# A helical minibinder against a subtilisin inhibitor-like protein

How does a helix get a grip on a surface made mostly of loops? That was the problem posed by this site on a subtilisin inhibitor-like protein from asterids. Greasy side chains lay beside charged ones and stretches of exposed backbone, so a binder had to cover hydrophobic surface without leaving polar groups stranded. All the structures and outcomes here were computed, and none came from an experiment.

The target sequence: MAEKNKEKELSEESPMEPLNIIGFPGHATGKTSWAEVVGLTAEEAERKIKEEMAGVQIQIVPQDAFVTMDYQSNRVRIFVDSSGKVTKPPRIG

The starting design, a 91-residue minibinder: QRRALVRRLKRGLINAARTLEENPDNPDVYEYYEAKNDDSAEYIRRMGFSAEEAEELIELLERRARRSRFYRLYRRFIRRLRRYRRRVRRQ

Computed backbone of the complex, before any changes:
Amino acid sequence: MAEKNKEKELSEESPMEPLNIIGFPGHATGKTSWAEVVGLTAEEAERKIKEEMAGVQIQIVPQDAFVTMDYQSNRVRIFVDSSGKVTKPPRIG
Amino acid sequence: QRRALVRRLKRGLINAARTLEENPDNPDVYEYYEAKNDDSAEYIRRMGFSAEEAEELIELLERRARRSRFYRLYRRFIRRLRRYRRRVRRQ
């Protein structure tokens, strides 16, 4: 019955929100793709994505290349045609 | 050439299954592979995989689906590959 003394101490002392929930880079609102860069050059697309996602690893790949099917939360692959233009929305993974 | 692509895709599908099982409650991983399956189906069509090559992929996926909590993801992909195989056999 002696929990009354600790009740106020536990509920008031520390911030209740973990910083990891708020500080997730690149997808705080769930954004996982960049349809707006389709048709841009790879350089323009890379710049845009890096502005929105600090520390991201960018890979430029030909549109017809087969890539590994692993998932990396800090990687975005940009698929390009022979002219260096983005052919489909880049996405995290 | 195409046989090498088939082998790489089969290896990739095995690795994808492992990644899903290692991250069973992460919706970003699930959505990534949902999109990846669509990309793979398009890749298979563009590269002109034979009906036999498509059948190899279907058999692999069917074995994985049997033991997986992600069976709906596999079944959707399998259905697309079966449709592709039928189209190729009619040619």

At the outset, the binder's first helix touched target Phe66 and Met69, while its second ran past those residues and on to Tyr71, Lys88 and Arg91. In each round, a script made one mutation in the working design, the best so far, and the variant was compared with it.

## 1. Lys36Ile

With Lys36Ile, the binder was predicted to bind more weakly. Lys36, in the second helix, had rested against target Met69, with its positive charge close to that of target Arg77. Isoleucine removed the like charge, yet the variant could not be placed reliably on the target, and the contacts left the setback unexplained. The starting sequence remained the working design.

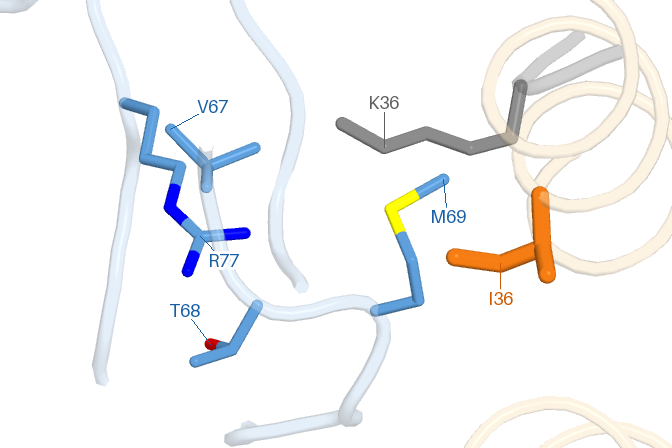
Binder Lys36Ile near target Met69 and Arg77, with the old side chain in gray, the new one in orange and target residues in blue. Dashes in these pictures mark polar contacts in a single prediction; the text goes by what most predictions agree on, which may be fewer bonds.

## 2. Ser40Met

Ser40Met left the ranking essentially unchanged. Serine, in the second helix, had only grazed target Met69, whereas methionine lay against both Met69 and Phe66. Meanwhile, binder Arg8 lost its contact with Phe66, so one interaction may simply have been traded for another. The mutation was not kept.

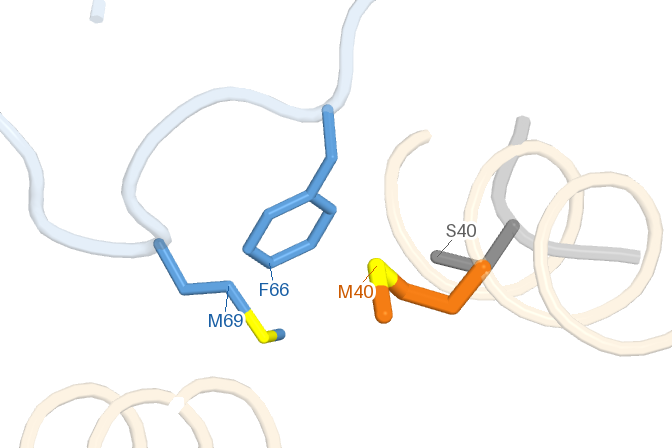
Binder Ser40Met with target Phe66 and Met69.

## 3. Tyr43Glu

Tyr43Glu was expected to reduce affinity. The tyrosine, farther along the second helix, had leaned on target Phe66, and with glutamate no dependable binding arrangement emerged. A carboxylate was probably a poor substitute for a ring beside that hydrophobic side chain. Tyr43 stayed.

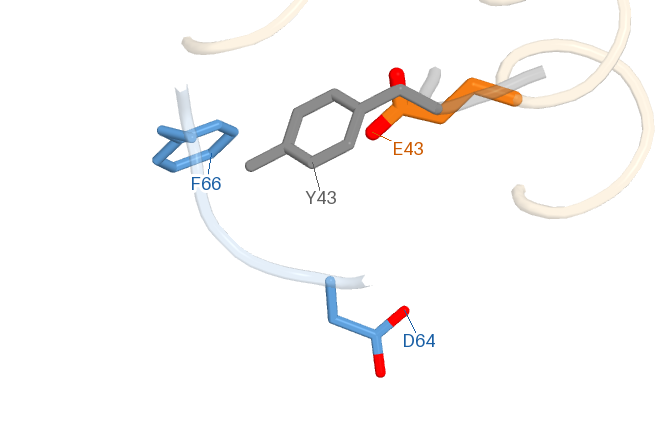
Binder Tyr43Glu with target Asp64 and Phe66.

## 4. Asn26Asp

The Asn26Asp variant ranked far lower and was discarded. Asn26 sat in a binder loop with no lasting contact with the target, yet swapping its amide for a charged group of similar size left the complex uncertain. The contacts offered no explanation.

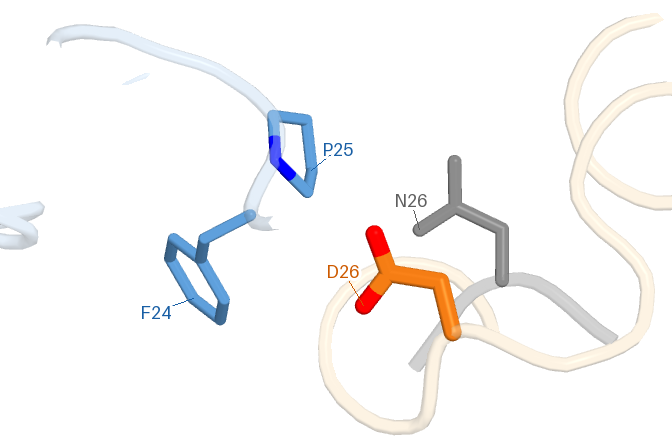
Binder Asn26Asp with target Phe24 and Pro25.

## 5. Tyr32Leu

Tyr32Leu was predicted to bind much more weakly. From the second helix, Tyr32 had hydrogen-bonded to the backbone of target Asp70 and nestled against Tyr71 and Gly93. The leucine variant had no well-defined position on the target. Leucine lacks both the flat ring and the hydroxyl, and either loss could have mattered. The tyrosine was retained.

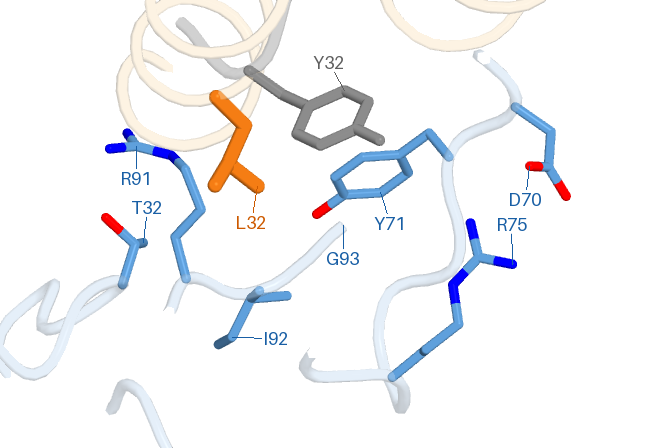
Binder Tyr32Leu, laid onto the earlier design's pose, with target Asp70, Tyr71 and Gly93.

## 6. Tyr33Val

A large drop in predicted affinity followed Tyr33Val, and it was set aside. Tyr33, next along the helix, had lain against target Met69 and Tyr71 and hydrogen-bonded to the backbone of both. With valine, the docking became unreliable. A short, nonpolar side chain presumably could neither reach that loop nor satisfy its backbone.

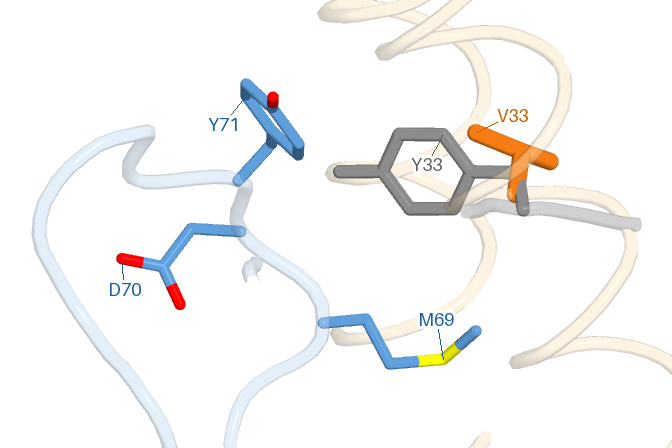
Binder Tyr33Val, laid onto the earlier design's pose, with target Met69, Asp70 and Tyr71.

## 7. Asn37Phe

With Asn37Phe, the binder was predicted to bind more tightly. Asparagine at this second-helix position had made no consistent contact with the target, but phenylalanine reached Met69. Aromatic rings pair well with methionine's flexible, sulfur-containing side chain, and covering more of it plausibly explained the gain. This variant became the working design.

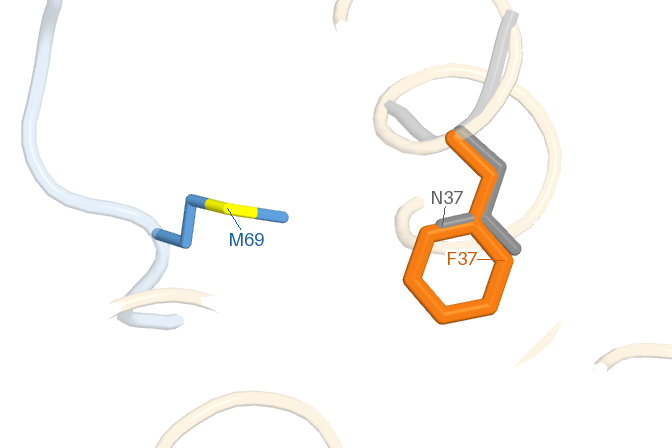
Binder Asn37Phe beside target Met69, with the old binder laid onto the new pose.

## 8. Gly12Pro

Gly12Pro ranked far below the working design. Gly12, in the first helix, had just brushed target Met69. Proline made fuller contact with it, but binder Arg8 came away from Phe66. The added bulk may have crowded the interface, and proline also tends to distort a helix because it lacks a backbone NH. Glycine stayed.

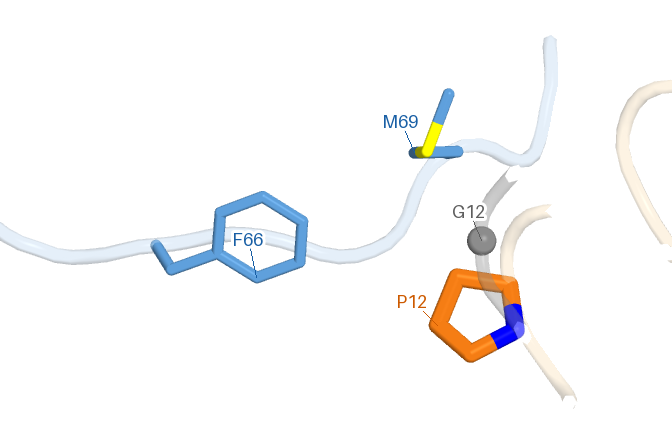
Binder Gly12Pro with target Phe66 and Met69.

## 9. Asp39Gln

Asp39Gln was expected to reduce affinity sharply and was dropped. Asp39, in the second helix, had formed a salt bridge with target Lys88, which neutral glutamine hardly touched. A salt bridge that the working design made between binder Arg46 and target Asp64 disappeared too. New contacts from binder Asp28 to target Thr32, and from binder Tyr32 to target Asp70, apparently could not compensate.

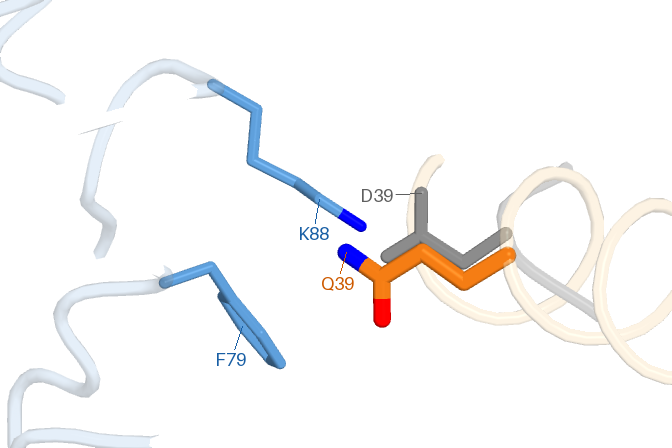
Binder Asp39Gln with target Phe79 and Lys88.

## 10. Asp39Ser

Asp39Ser also ranked far lower. Serine kept no regular contact with the target, so the pairing with Lys88 was gone, and binder Arg46 again lost its bridge to Asp64. Since a longer and a shorter neutral side chain both fared badly, the negative charge was probably what counted. Asp39 remained.

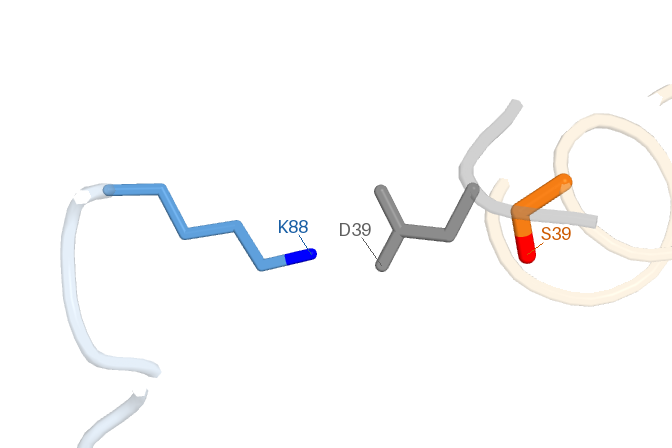
Binder Asp39Ser with target Lys88.

## 11. Tyr32Leu

Made this time alongside Phe37, Tyr32Leu was again predicted to bind much more weakly and was not adopted. In the working design, Tyr32 hydrogen-bonded to target Arg77 and the Asp70 backbone, and sat among Tyr71, Arg91, Ile92 and Gly93. Leucine once more gave no credible complex. The gain from Phe37 evidently could not offset losing this tyrosine.

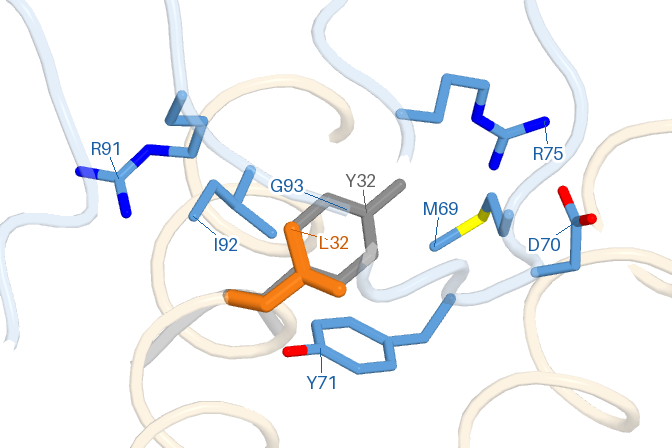
Binder Tyr32Leu, laid onto the earlier design's pose, with target Asp70, Tyr71, Arg91, Ile92 and Gly93.

## 12. Lys36Ile

Lys36Ile, now tried with Phe37 present, was expected to enhance affinity. Isoleucine kept lysine's contact with target Met69 without putting a positive charge near Arg77. Binder Asp28 gained contact with target Thr32, and binder Tyr32 settled against Asp70, although Phe37 no longer lay against Met69.

The same mutation had ranked lower in round 1, when position 37 was asparagine. Relief of charge repulsion may therefore have helped, but only in this context, and the contacts did not show why. The variant carrying Ile36 and Phe37 became the working design.

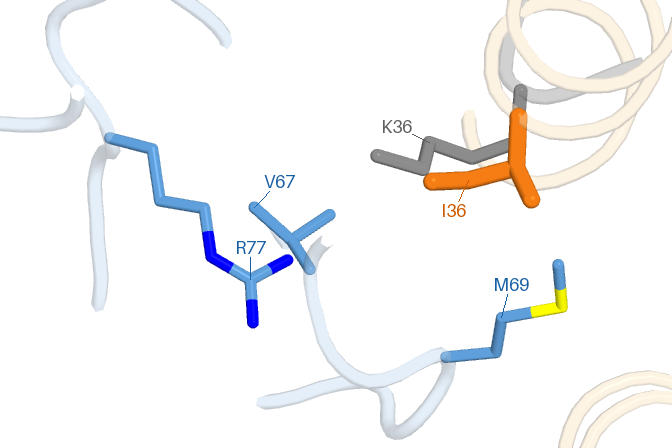
Binder Lys36Ile with target Val67, Met69 and Arg77.

## 13. Arg8Glu

Arg8Glu made no appreciable difference to predicted affinity. Arginine, in the first helix, had rested on target Phe66, while glutamate only skimmed it. That both the reversed charge and the reduced contact were tolerated suggested that this position contributed little. The working design kept Arg8.

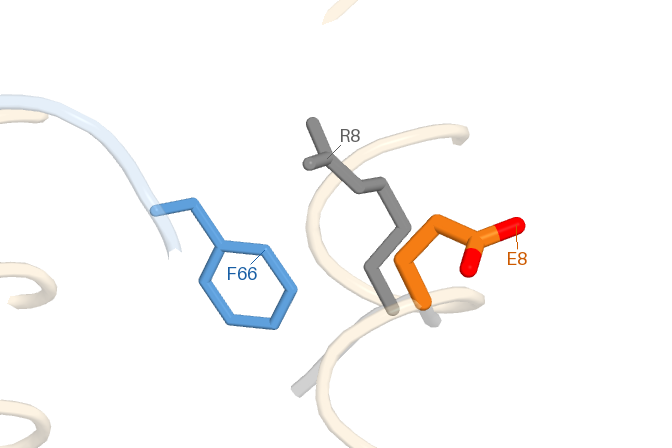
Binder Arg8Glu with target Phe66.

## 14. Gly12Ile

Gly12Ile was predicted to bind far more weakly, so it was abandoned. Where glycine had lightly touched target Met69, isoleucine left the binder without a trustworthy placement. It is a better helix former than proline, which suggested that lack of room was the difficulty they shared.

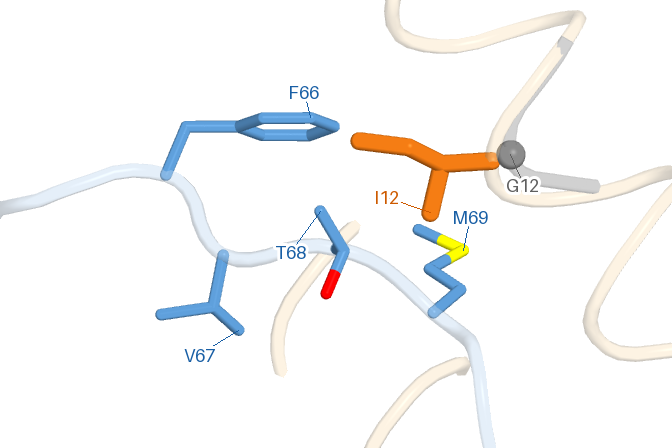
Binder Gly12Ile, laid onto the earlier design's pose, with target Phe66, Val67, Thr68 and Met69.

## 15. Tyr33Ile

The ranking fell steeply with Tyr33Ile. Tyrosine had hydrogen-bonded to the backbone of target Met69 and lain against Met69 and Tyr71, whereas isoleucine made no sustained contact. The binder shifted, separating its Leu13 from target Met69 and its Asp28 from Thr32, and breaking Arg46's hydrogen bond to the Asp64 backbone. Taken with the valine result, this implied that Tyr33 helped position the whole binder, and it was kept.

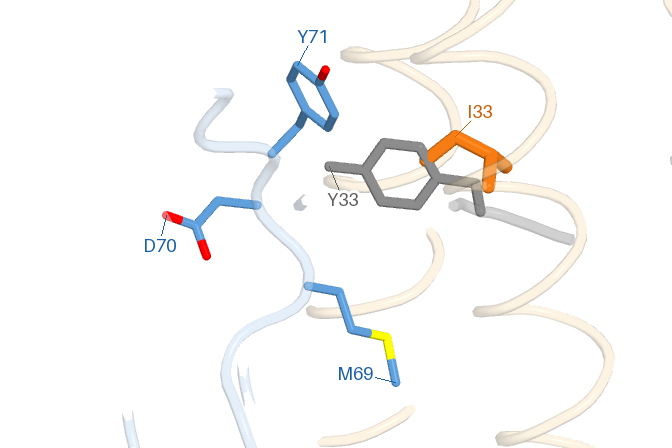
Binder Tyr33Ile with target Met69, Asp70 and Tyr71.

## 16. Arg46Tyr

Arg46Tyr was expected to reduce affinity. Arg46, in the second helix, had lain against target Asp64, forming a salt bridge with its side chain and a hydrogen bond to its backbone. Tyrosine preserved only the packing. This acidic spot seemed to favor a positive hydrogen-bond donor, and arginine stayed.

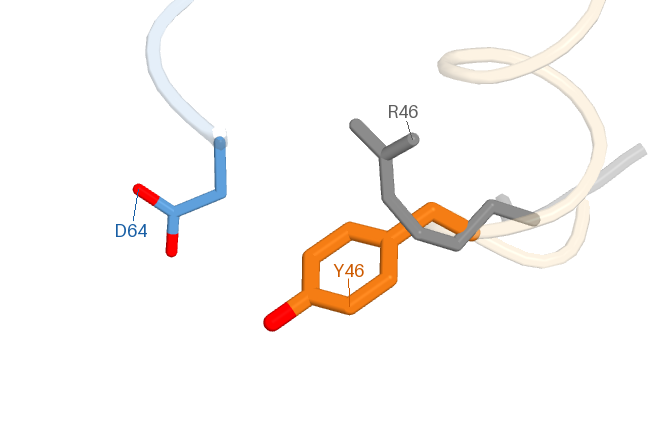
Binder Arg46Tyr with target Asp64.

## 17. Tyr32Val

Tyr32Val ranked far lower and went no further. Tyrosine had supplied hydrogen bonds to target Arg77 and the Asp70 backbone while fitting against Asp70, Tyr71 and Gly93. With valine, as with leucine, no convincing complex emerged. Hydrophobic character alone appeared insufficient for such a polar niche.

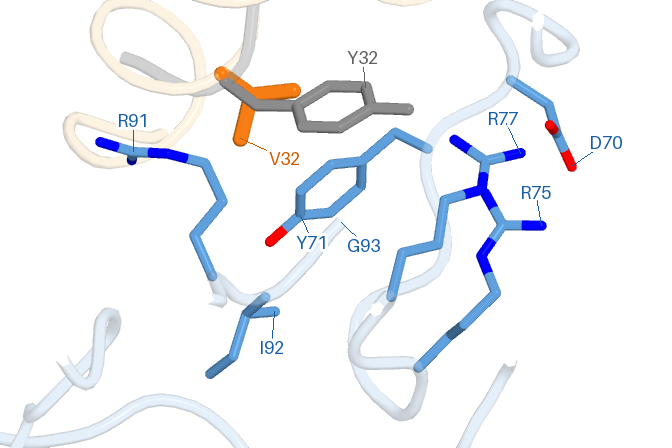
Binder Tyr32Val, laid onto the earlier design's pose, with target Asp70, Tyr71, Arg77 and Gly93.

## 18. Ala35Glu

The Ala35Glu variant was predicted to bind more tightly. Alanine, in the second helix, had made only glancing contact with target Arg91. Glutamate formed salt bridges with both Arg91 and Lys88, and its reach and negative charge likely suited this basic patch. It was carried forward with Ile36 and Phe37 as the working design.

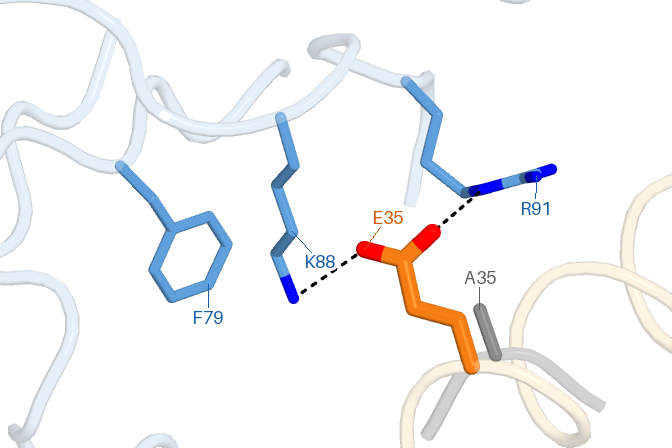
Binder Ala35Glu with target Phe79, Lys88 and Arg91.

## 19. Gly12Phe

Gly12Phe was expected to reduce affinity greatly. Glycine's faint contact with target Met69 gave way to a model in which the binder's position was uncertain. Proline, isoleucine and phenylalanine had now all ranked far lower, consistent with the first helix passing too close to the target to fit them. Gly12 was retained.

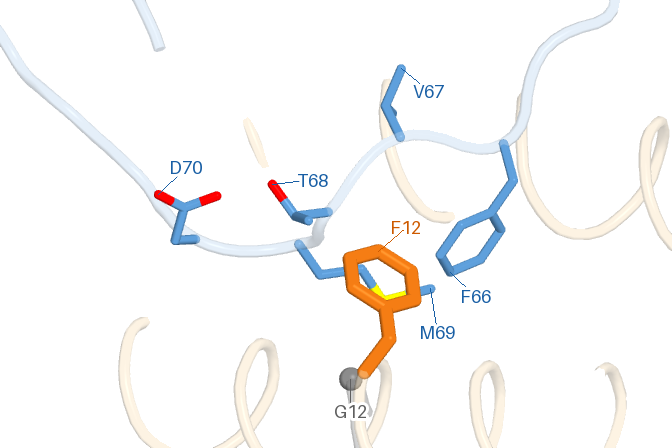
Binder Gly12Phe, laid onto the earlier design's pose, with target Phe66, Met69 and Asp70.

## The design that emerged

The best design was the one from round 18, carrying Ala35Glu, Lys36Ile and Asn37Phe. It ranked far higher than the start, and its interface was predicted with confidence.

Its sequence: QRRALVRRLKRGLINAARTLEENPDNPDVYEYYEEIFDDSAEYIRRMGFSAEEAEELIELLERRARRSRFYRLYRRFIRRLRRYRRRVRRQ

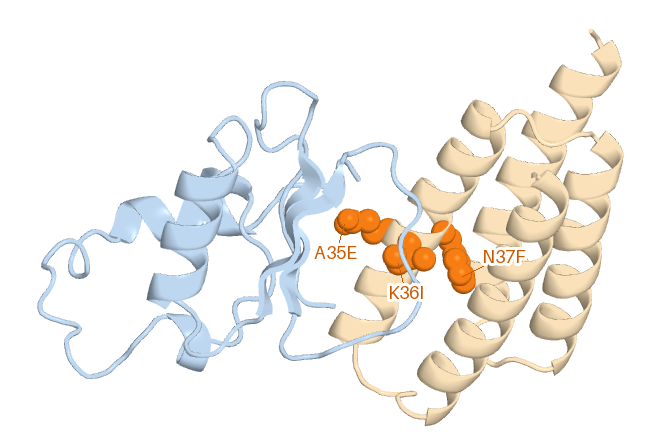
The whole final complex, with the target in pale blue, the binder in pale orange and the side chains that differ from the start as orange spheres.

## What the predictions favored

At the center, the predictions favored tyrosines at binder positions 32 and 33, combining ring packing around target Tyr71 with hydrogen bonds to the loop backbone and, from Tyr32, to Arg77. Every aliphatic replacement tried ranked far lower, although no variant separated the ring's contribution from the hydroxyl's.

Around that center, they favored hydrophobic cover, with binder Leu13 and Ile36 on target Met69, Leu9 and Tyr43 on Phe66, and Val29 on Tyr71. The leucines and valine were never varied. Ile36 helped only with Phe37 present, even though that ring then lost its own contact with Met69.

On the flanks, they favored complementary charges. Binder Glu35 and Asp39 met the basic patch of target Lys88 and Arg91, joined by the untested Glu31, while binder Arg46 paired with target Asp64. Positions 8 and 40 tolerated the changes tried, without benefit.

The changes to avoid, on these predictions, were added bulk or proline at binder position 12, aspartate at 26, glutamate at 43, loss of the charge at 39 or 46, and an aliphatic side chain in place of either central tyrosine.